Interviewer: The target is flavin reductase from Micromonospora: MSSGPVEHVASRPTWRCRACGTAWPCSPAKLRLLAEYRENLPNLMVYLVTLREEAAEQLAGLGGSEPPTDLHRRFTDWVPARPR

The starting minibinder is: MSEEEEIEDEIIEALEEHFEKYFKERRRAAKSREDESEGSEEEEERKMRRLMIKVLREAMDFLQ

Computed backbone of the complex, before any changes:
């Protein structure tokens, strides 16, 4: 078991969190992104949609027959509505 | 200057910033593979264009 913390970033090409091993973005990664982009949610959306398309291509290359059908929910649906 | 205009400018700047980074990574990957032909390069450009349109649509929808 590692004794040091690892950042919650996506590992390519599997798109699992390097710290948790779960599907990225994990809960800690989501919280970090929301904090980092708290005044620039449009930029976060651009970033996440770009990552989603990268993940879709990479995951399709790995699985052969595994469709990436939940990526829009996984990458973008958790972002809160723009505050106004 | 209106808030809507500033938000649109932020989206445009974000598109330019993220796509520049993304294009660099895609071009580097394409070159390290086998450079086949102009057809491969055209396909990559079409993919990037479709990505930009998709990202723009979704970011604009988010702002509504």
């Amino acid at each position: 078991m590692s004794s040091g913390p690892v950042e919650h970033v996506a590992s390519r090409p599997t798109w699992r969190c390097r710290a948790c091993g779960t599907a990225w973005p994990c809960s800690p990664a989501k919280l970090r992104l929301l904090a980092e982009y708290r005044e620039n949610l449009p930029n976060l959306m651009v970033y996440l949609v770009t990552l989603r398309e990268e993940a879709a291509e990479q995951l399709a290359g790995l699985g052969g027959s595994e469709p990436p059908t939940d990526l829009h929910r996984r990458f973008t649906d958790w972002v809160p509505a723009r505050p106004r | 200057m209106s808030e809507e205009e500033e938000i649109e400018d932020e989206i445009i700047e974000a598109l330019e910033e993220h796509f520049e980074k993304y294009f660099k990574e895609r071009r580097r990957a394409a070159k390290s593979r086998e450079d086949e032909s102009e057809g491969s390069e055209e396909e990559e450009e079409r993919k990037m264009r479709r990505l930009m349109i998709k990202v723009l649509r979704e970011a604009m929808d988010f702002l509504q």

Designer: All structures and effects discussed here are a model's predictions, plausible but unverified by measurement.

Interviewer: What happens with lysine in place of the binder's Glu3 and arginine in place of its Ala59?

Designer: Computed binding goes down, so the starting design remains our template, the best so far. Both substitutions add positive charge, but neither design settles convincingly on the target, leaving no contacts to explain the difference.

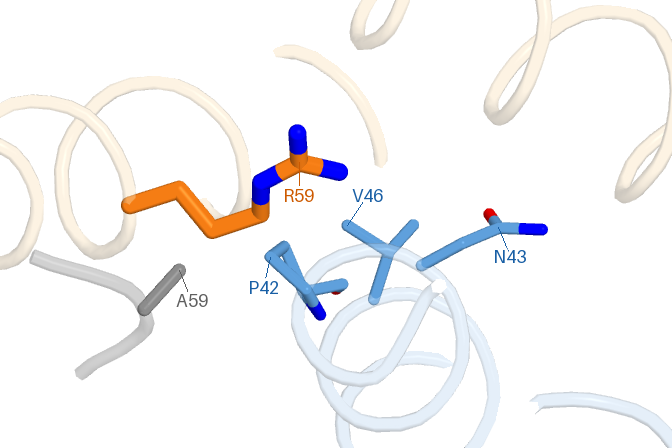
Arginine in place of binder Ala59, near target Pro42, Asn43 and Val46, with the old side chain gray, the new one orange and target residues blue. Here and below, any dashes link polar atoms that lie close in one sampled model; the text counts only contacts that most of the models share.

Interviewer: And isoleucine in place of Leu51, in the binder's second helix?

Designer: That is predicted to be beneficial and becomes the template. The binder now takes a defined position, with Ile51 against target Glu53. Isoleucine branches nearer the backbone than leucine, which may fit the glutamate's carbon stem better.

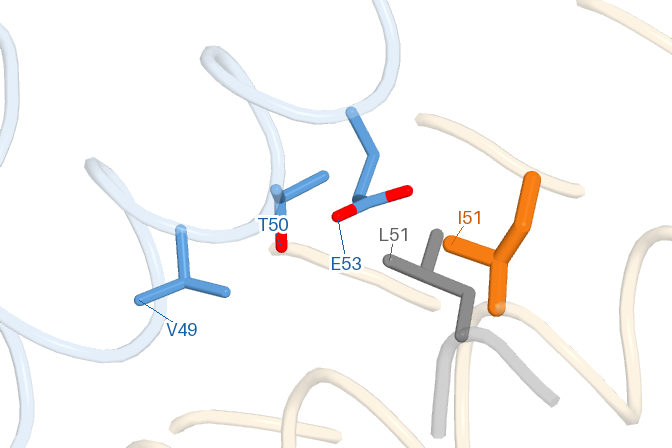
Isoleucine in place of binder Leu51, with target Val49, Thr50 and Glu53.

Interviewer: What about arginine in place of Glu25, in the first helix?

Designer: The calculation favors it, and it is kept. The glutamate has no consistent partner, whereas arginine forms a salt bridge with target Glu54. That pairing apparently outweighs the nearby positive charge of target Arg12 and a lost hydrogen bond from binder Glu17 to target Asn43.

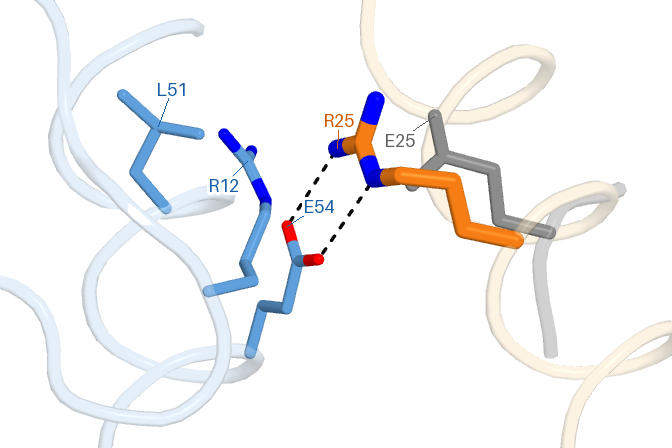
Arginine in place of binder Glu25, with the old binder overlaid on the new pose beside target Arg12, Leu51 and Glu54.

Interviewer: How does phenylalanine in place of Ile51 fare?

Designer: Computed binding drops sharply, so Ile51 stays. Isoleucine rests against target Glu53, but with phenylalanine the binder has no reliable placement. Since leucine also does worse, this spot probably needs a particular shape more than hydrophobic bulk.

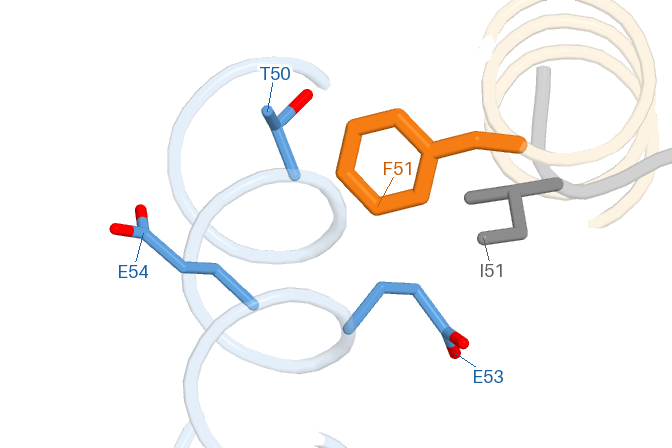
Phenylalanine in place of binder Ile51, with target Thr50, Glu53 and Glu54.

Interviewer: What of tyrosine in place of Phe19, with arginine in place of Lys47?

Designer: The pair is predicted to be deleterious and is dropped. Phe19 grazes target Thr50 and Lys47 forms a salt bridge with target Glu57, while neither replacement holds a contact. Keeping the positive charge does not preserve the bridge here, though either substitution could be responsible.

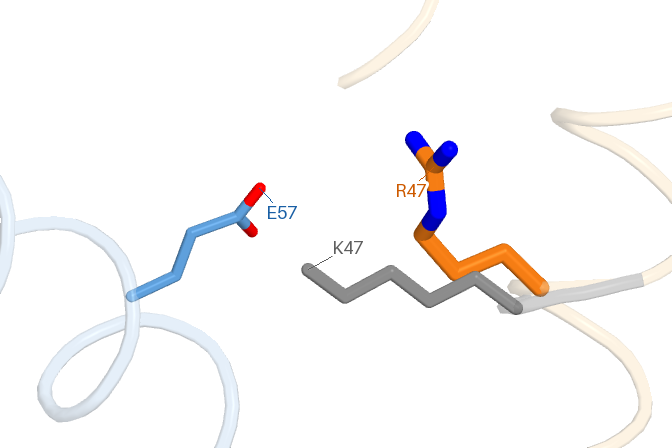
Arginine in place of binder Lys47, with target Glu57.

Interviewer: And proline in place of Lys54, with isoleucine in place of Leu63?

Designer: The calculation strongly disfavors this candidate, so the template stands. Lys54 lies against target Glu53 in a salt bridge, despite target Arg52 nearby, and Leu63 touches target Pro42. Afterwards, no clear binding arrangement remains. Proline removes the charge and tends to break helices, making it the likelier cause, but its effect is not isolated.

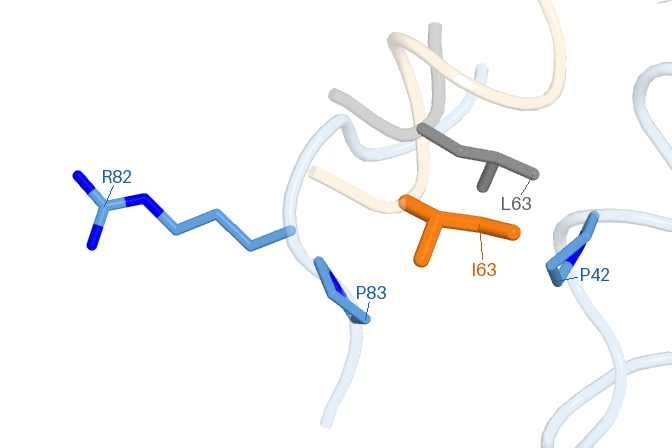
Isoleucine in place of binder Leu63, with target Pro42, Arg82 and Pro83.

Interviewer: What comes of glutamine in place of Glu10 and leucine in place of Ala14?

Designer: Together they are predicted to be very harmful, and neither is kept. In the template, Glu10 only skims target Pro42, while Ala14 sits against target Asn43 and Val46. The candidate's position becomes uncertain, perhaps because leucine needs more room than that close approach allows.

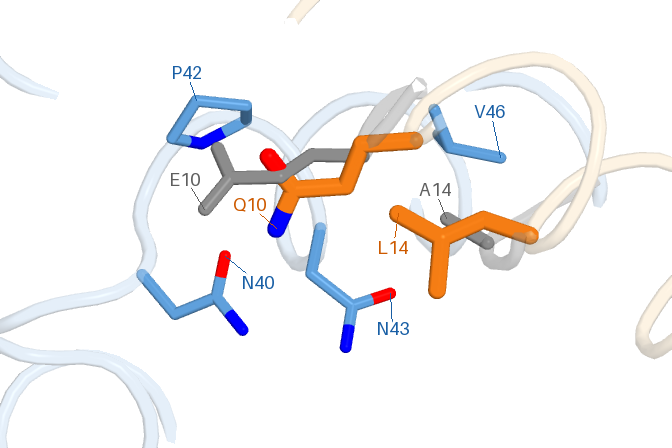
Leucine in place of binder Ala14 and glutamine in place of Glu10, with target Asn40, Pro42, Asn43 and Val46.

Interviewer: How about leucine in place of Ile11 and aspartate in place of Tyr22?

Designer: Computed binding falls steeply, leaving the template unchanged. Ile11 brushes target Pro42 and Val46, while Tyr22 covers target Thr50 and Glu54 and hydrogen-bonds to Glu57. The candidate cannot be placed dependably. Aspartate removes the ring and would bring negative charge to an acidic patch, a plausible explanation, although the leucine may contribute.

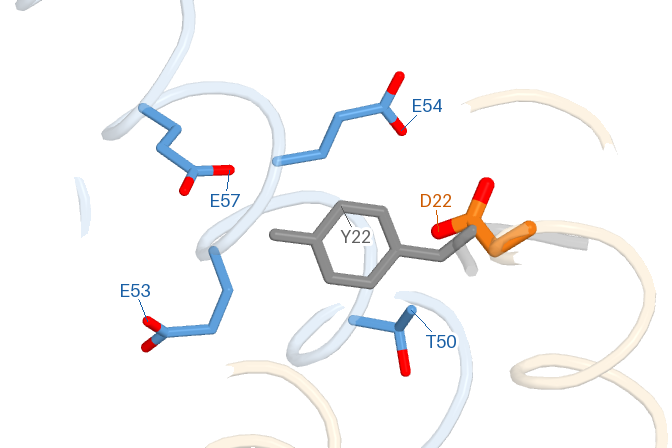
Aspartate in place of binder Tyr22, with target Thr50, Glu53, Glu54 and Glu57.

Interviewer: And valine in place of Ala59, with tryptophan in place of Phe62?

Designer: Computed binding goes up, and both carry forward. Ala59 hardly reaches target Val46, whereas valine presses against it and Met45. Phe62 meets target Met45, Val79 and Ala81; tryptophan gives up Val79 but adds Leu41, Pro42 and Arg82. The larger side chains probably fill this mostly nonpolar patch better. Elsewhere, binder Glu58 is no longer near the like-charged target Glu53, and binder Leu63 loses touch with target Pro42.

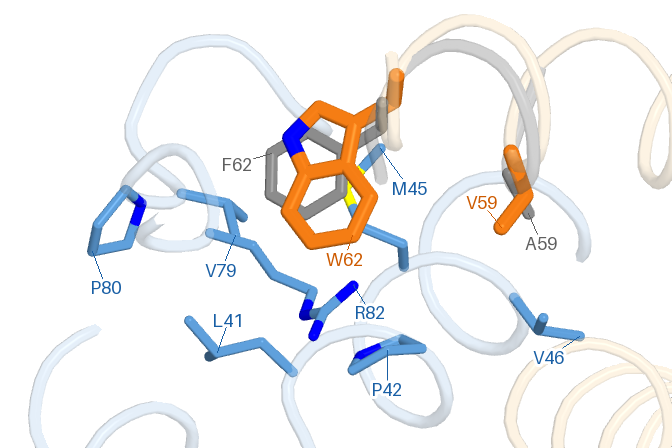
Tryptophan in place of binder Phe62 and valine in place of Ala59, with target Leu41, Pro42, Met45, Val46, Val79, Pro80 and Arg82.

Interviewer: What does arginine in place of His18 do?

Designer: It is disfavored by the calculation, so histidine stays. His18 hydrogen-bonds to target Asn43 and touches Val46 and Tyr47. Arginine adds a hydrogen bond to target Tyr37 but loses Val46, and binder Tyr22 loses its hold on target Thr50, Glu54 and Glu57. The new bond seems not to repay that disruption.

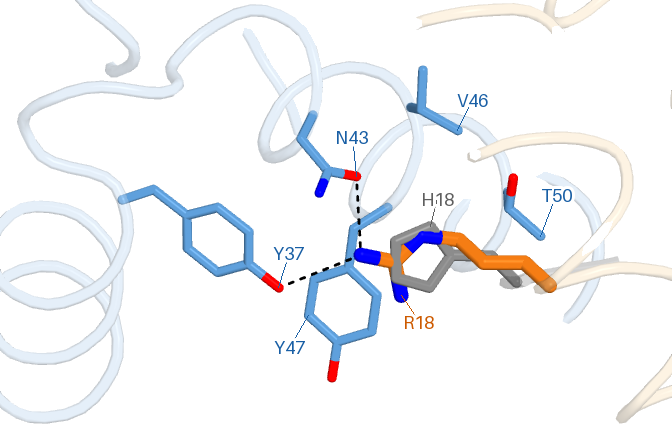
Arginine in place of binder His18, with target Tyr37, Asn43, Val46, Tyr47 and Thr50.

Interviewer: And valine in place of Phe19?

Designer: This substitution is predicted to be helpful and joins the template. Both side chains lie against target Thr50, so the contacts do not explain the gain.

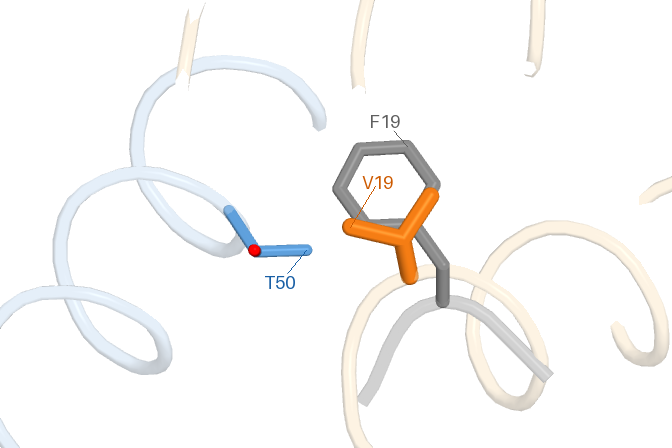
Valine in place of binder Phe19, with target Thr50.

Interviewer: What about asparagine in place of His18, with alanine in place of Tyr22?

Designer: Computed binding goes down, and the candidate is set aside. Asparagine retains histidine's packing against target Val46, Tyr47 and Thr50 but loses the hydrogen bond to Asn43. Alanine scarcely reaches target Thr50 and Glu54, which tyrosine covers, and lacks its bond to Glu57. Either loss could matter.

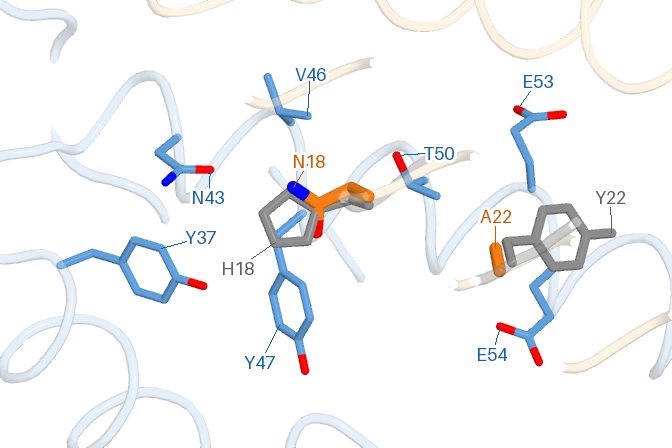
Asparagine in place of binder His18 and alanine in place of Tyr22, with target residues including Asn43, Val46, Tyr47, Thr50 and Glu54.

Interviewer: And asparagine in place of His18, with tyrosine in place of Trp62?

Designer: The calculation favors this pair, making it the template. Asn18 touches target Val46 and Thr50, giving up Asn43 and Tyr47. Tyr62 trades target Pro42 for Val79 and Ala81, keeps Leu41, Met45 and Arg82, and hydrogen-bonds to the backbone of Pro80 and Arg82. A ring tipped with a hydroxyl plausibly suits this loop.

Binder Tyr22, Arg25 and Arg26 also gain packing against target Glu53, Arg12 and Glu57, respectively, while binder Ala14 loses target Asn43, and binder Leu15 and Val55 loosen from target Val46. Neither substitution earns sole credit, but the result suggests that losing Tyr22 is the previous candidate's main problem.

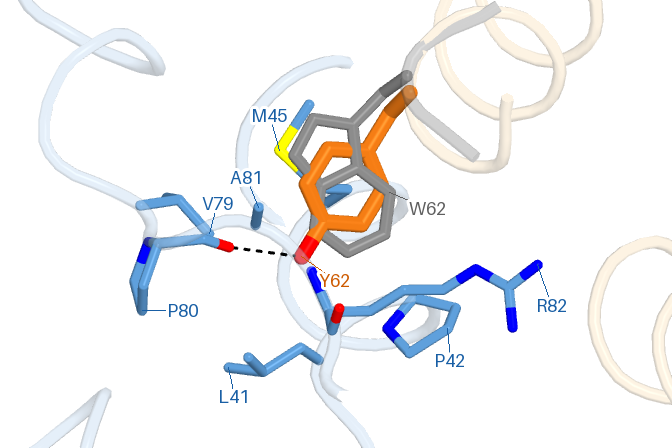
Tyrosine in place of binder Trp62, with target Leu41, Pro42, Met45 and Val79 through Arg82.

Interviewer: What follows from arginine in place of Ile51 and phenylalanine in place of Tyr62?

Designer: They are predicted to be strongly deleterious, so the template holds. The binder no longer finds a convincing position. Phenylalanine lacks the hydroxyl for bonding to the target's loop, and arginine replaces a compact contact on target Glu53 with a long, flexible chain. Their shares of the loss cannot be separated.

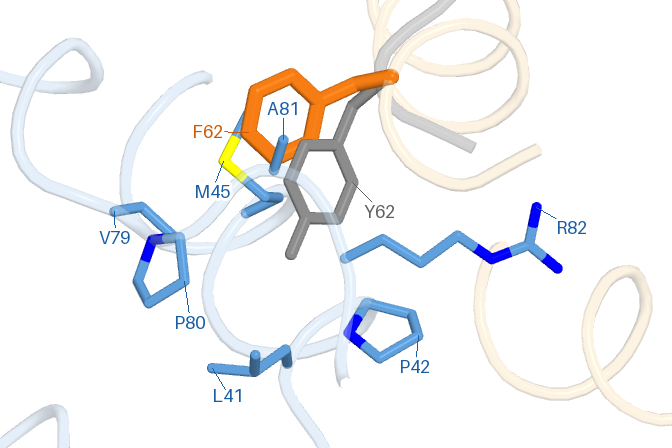
Phenylalanine in place of binder Tyr62, with target Leu41, Pro42, Met45 and Val79 through Arg82.

Interviewer: How about alanine in place of both Leu15 and Leu63?

Designer: Computed binding rises, and both are kept. Position 15 only brushes target Val46 either way. Leu63 leans on target Pro42 and Arg82, whereas Ala63 makes a backbone hydrogen bond to Arg82. Binder Val59 and Tyr62 now reach target Pro42, binder Val55 regains target Val46, and binder Lys54 is clear of target Arg52. Smaller side chains may let their neighbors settle closer.

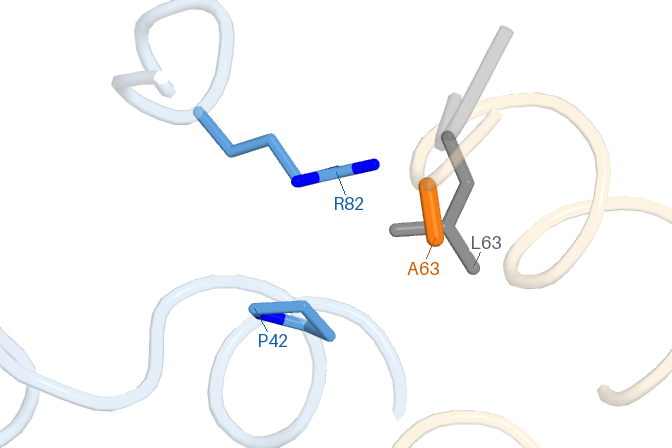
Alanine in place of binder Leu63, with target Pro42 and Arg82.

Interviewer: And phenylalanine in place of Tyr22?

Designer: That is predicted to be neutral, so tyrosine stays. Both rings cover target Thr50, Glu53 and Glu54, and only the hydrogen bond to Glu57 disappears. The ring therefore seems to matter more than its hydroxyl.

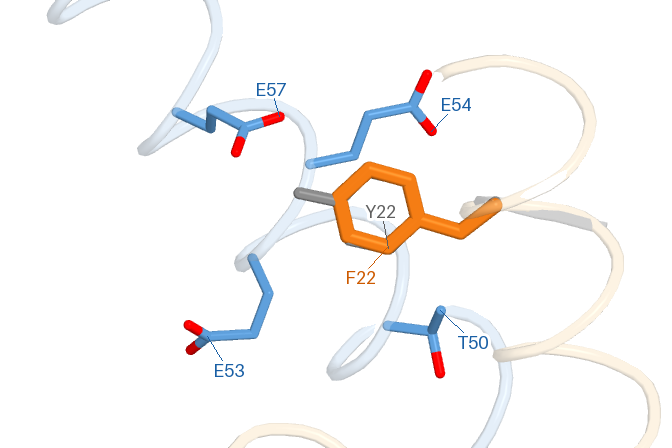
Phenylalanine in place of binder Tyr22, with target Thr50, Glu53, Glu54 and Glu57.

Interviewer: Which design comes out best overall?

Designer: The template carrying Ala15, Asn18, Val19, Arg25, Ile51, Val59, Tyr62 and Ala63. Its computed binding is far better than the starting design's, and its interface is confidently predicted: MSEEEEIEDEIIEAAEENVEKYFKRRRRAAKSREDESEGSEEEEERKMRRIMIKVLREVMDYAQ

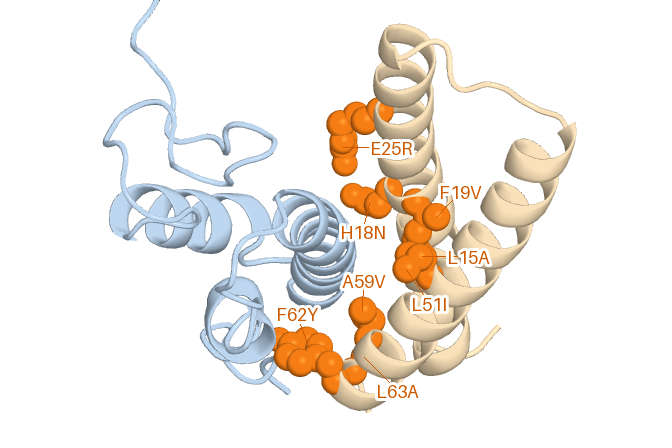
The final complex, with the target pale blue, the binder pale orange and side chains that differ from the start as orange spheres.

Interviewer: So what does this target want from a binder?

Designer: The predictions favor compact nonpolar side chains along the target's Pro42, Met45, Val46 and Val49, supplied by binder Ile11, Ala14, Val55 and Val59. They favor a ring at either end of that strip: tyrosine at binder position 62, bonding to the target's loop backbone, and tyrosine or phenylalanine at 22. Isoleucine is preferred at 51 and valine at 19.

They also favor complementary charges. Binder Arg25 pairs with target Glu54, Arg26 and Lys47 with target Glu57, Lys54 with target Glu53, and Glu58 with target Arg52.

In the binder, they disfavor phenylalanine at 51 and arginine at 18. With less certainty, because the substitutions come in pairs, they also argue against bulk at 14, proline within the second helix, and losing the ring at 22 or the hydroxyl at 62.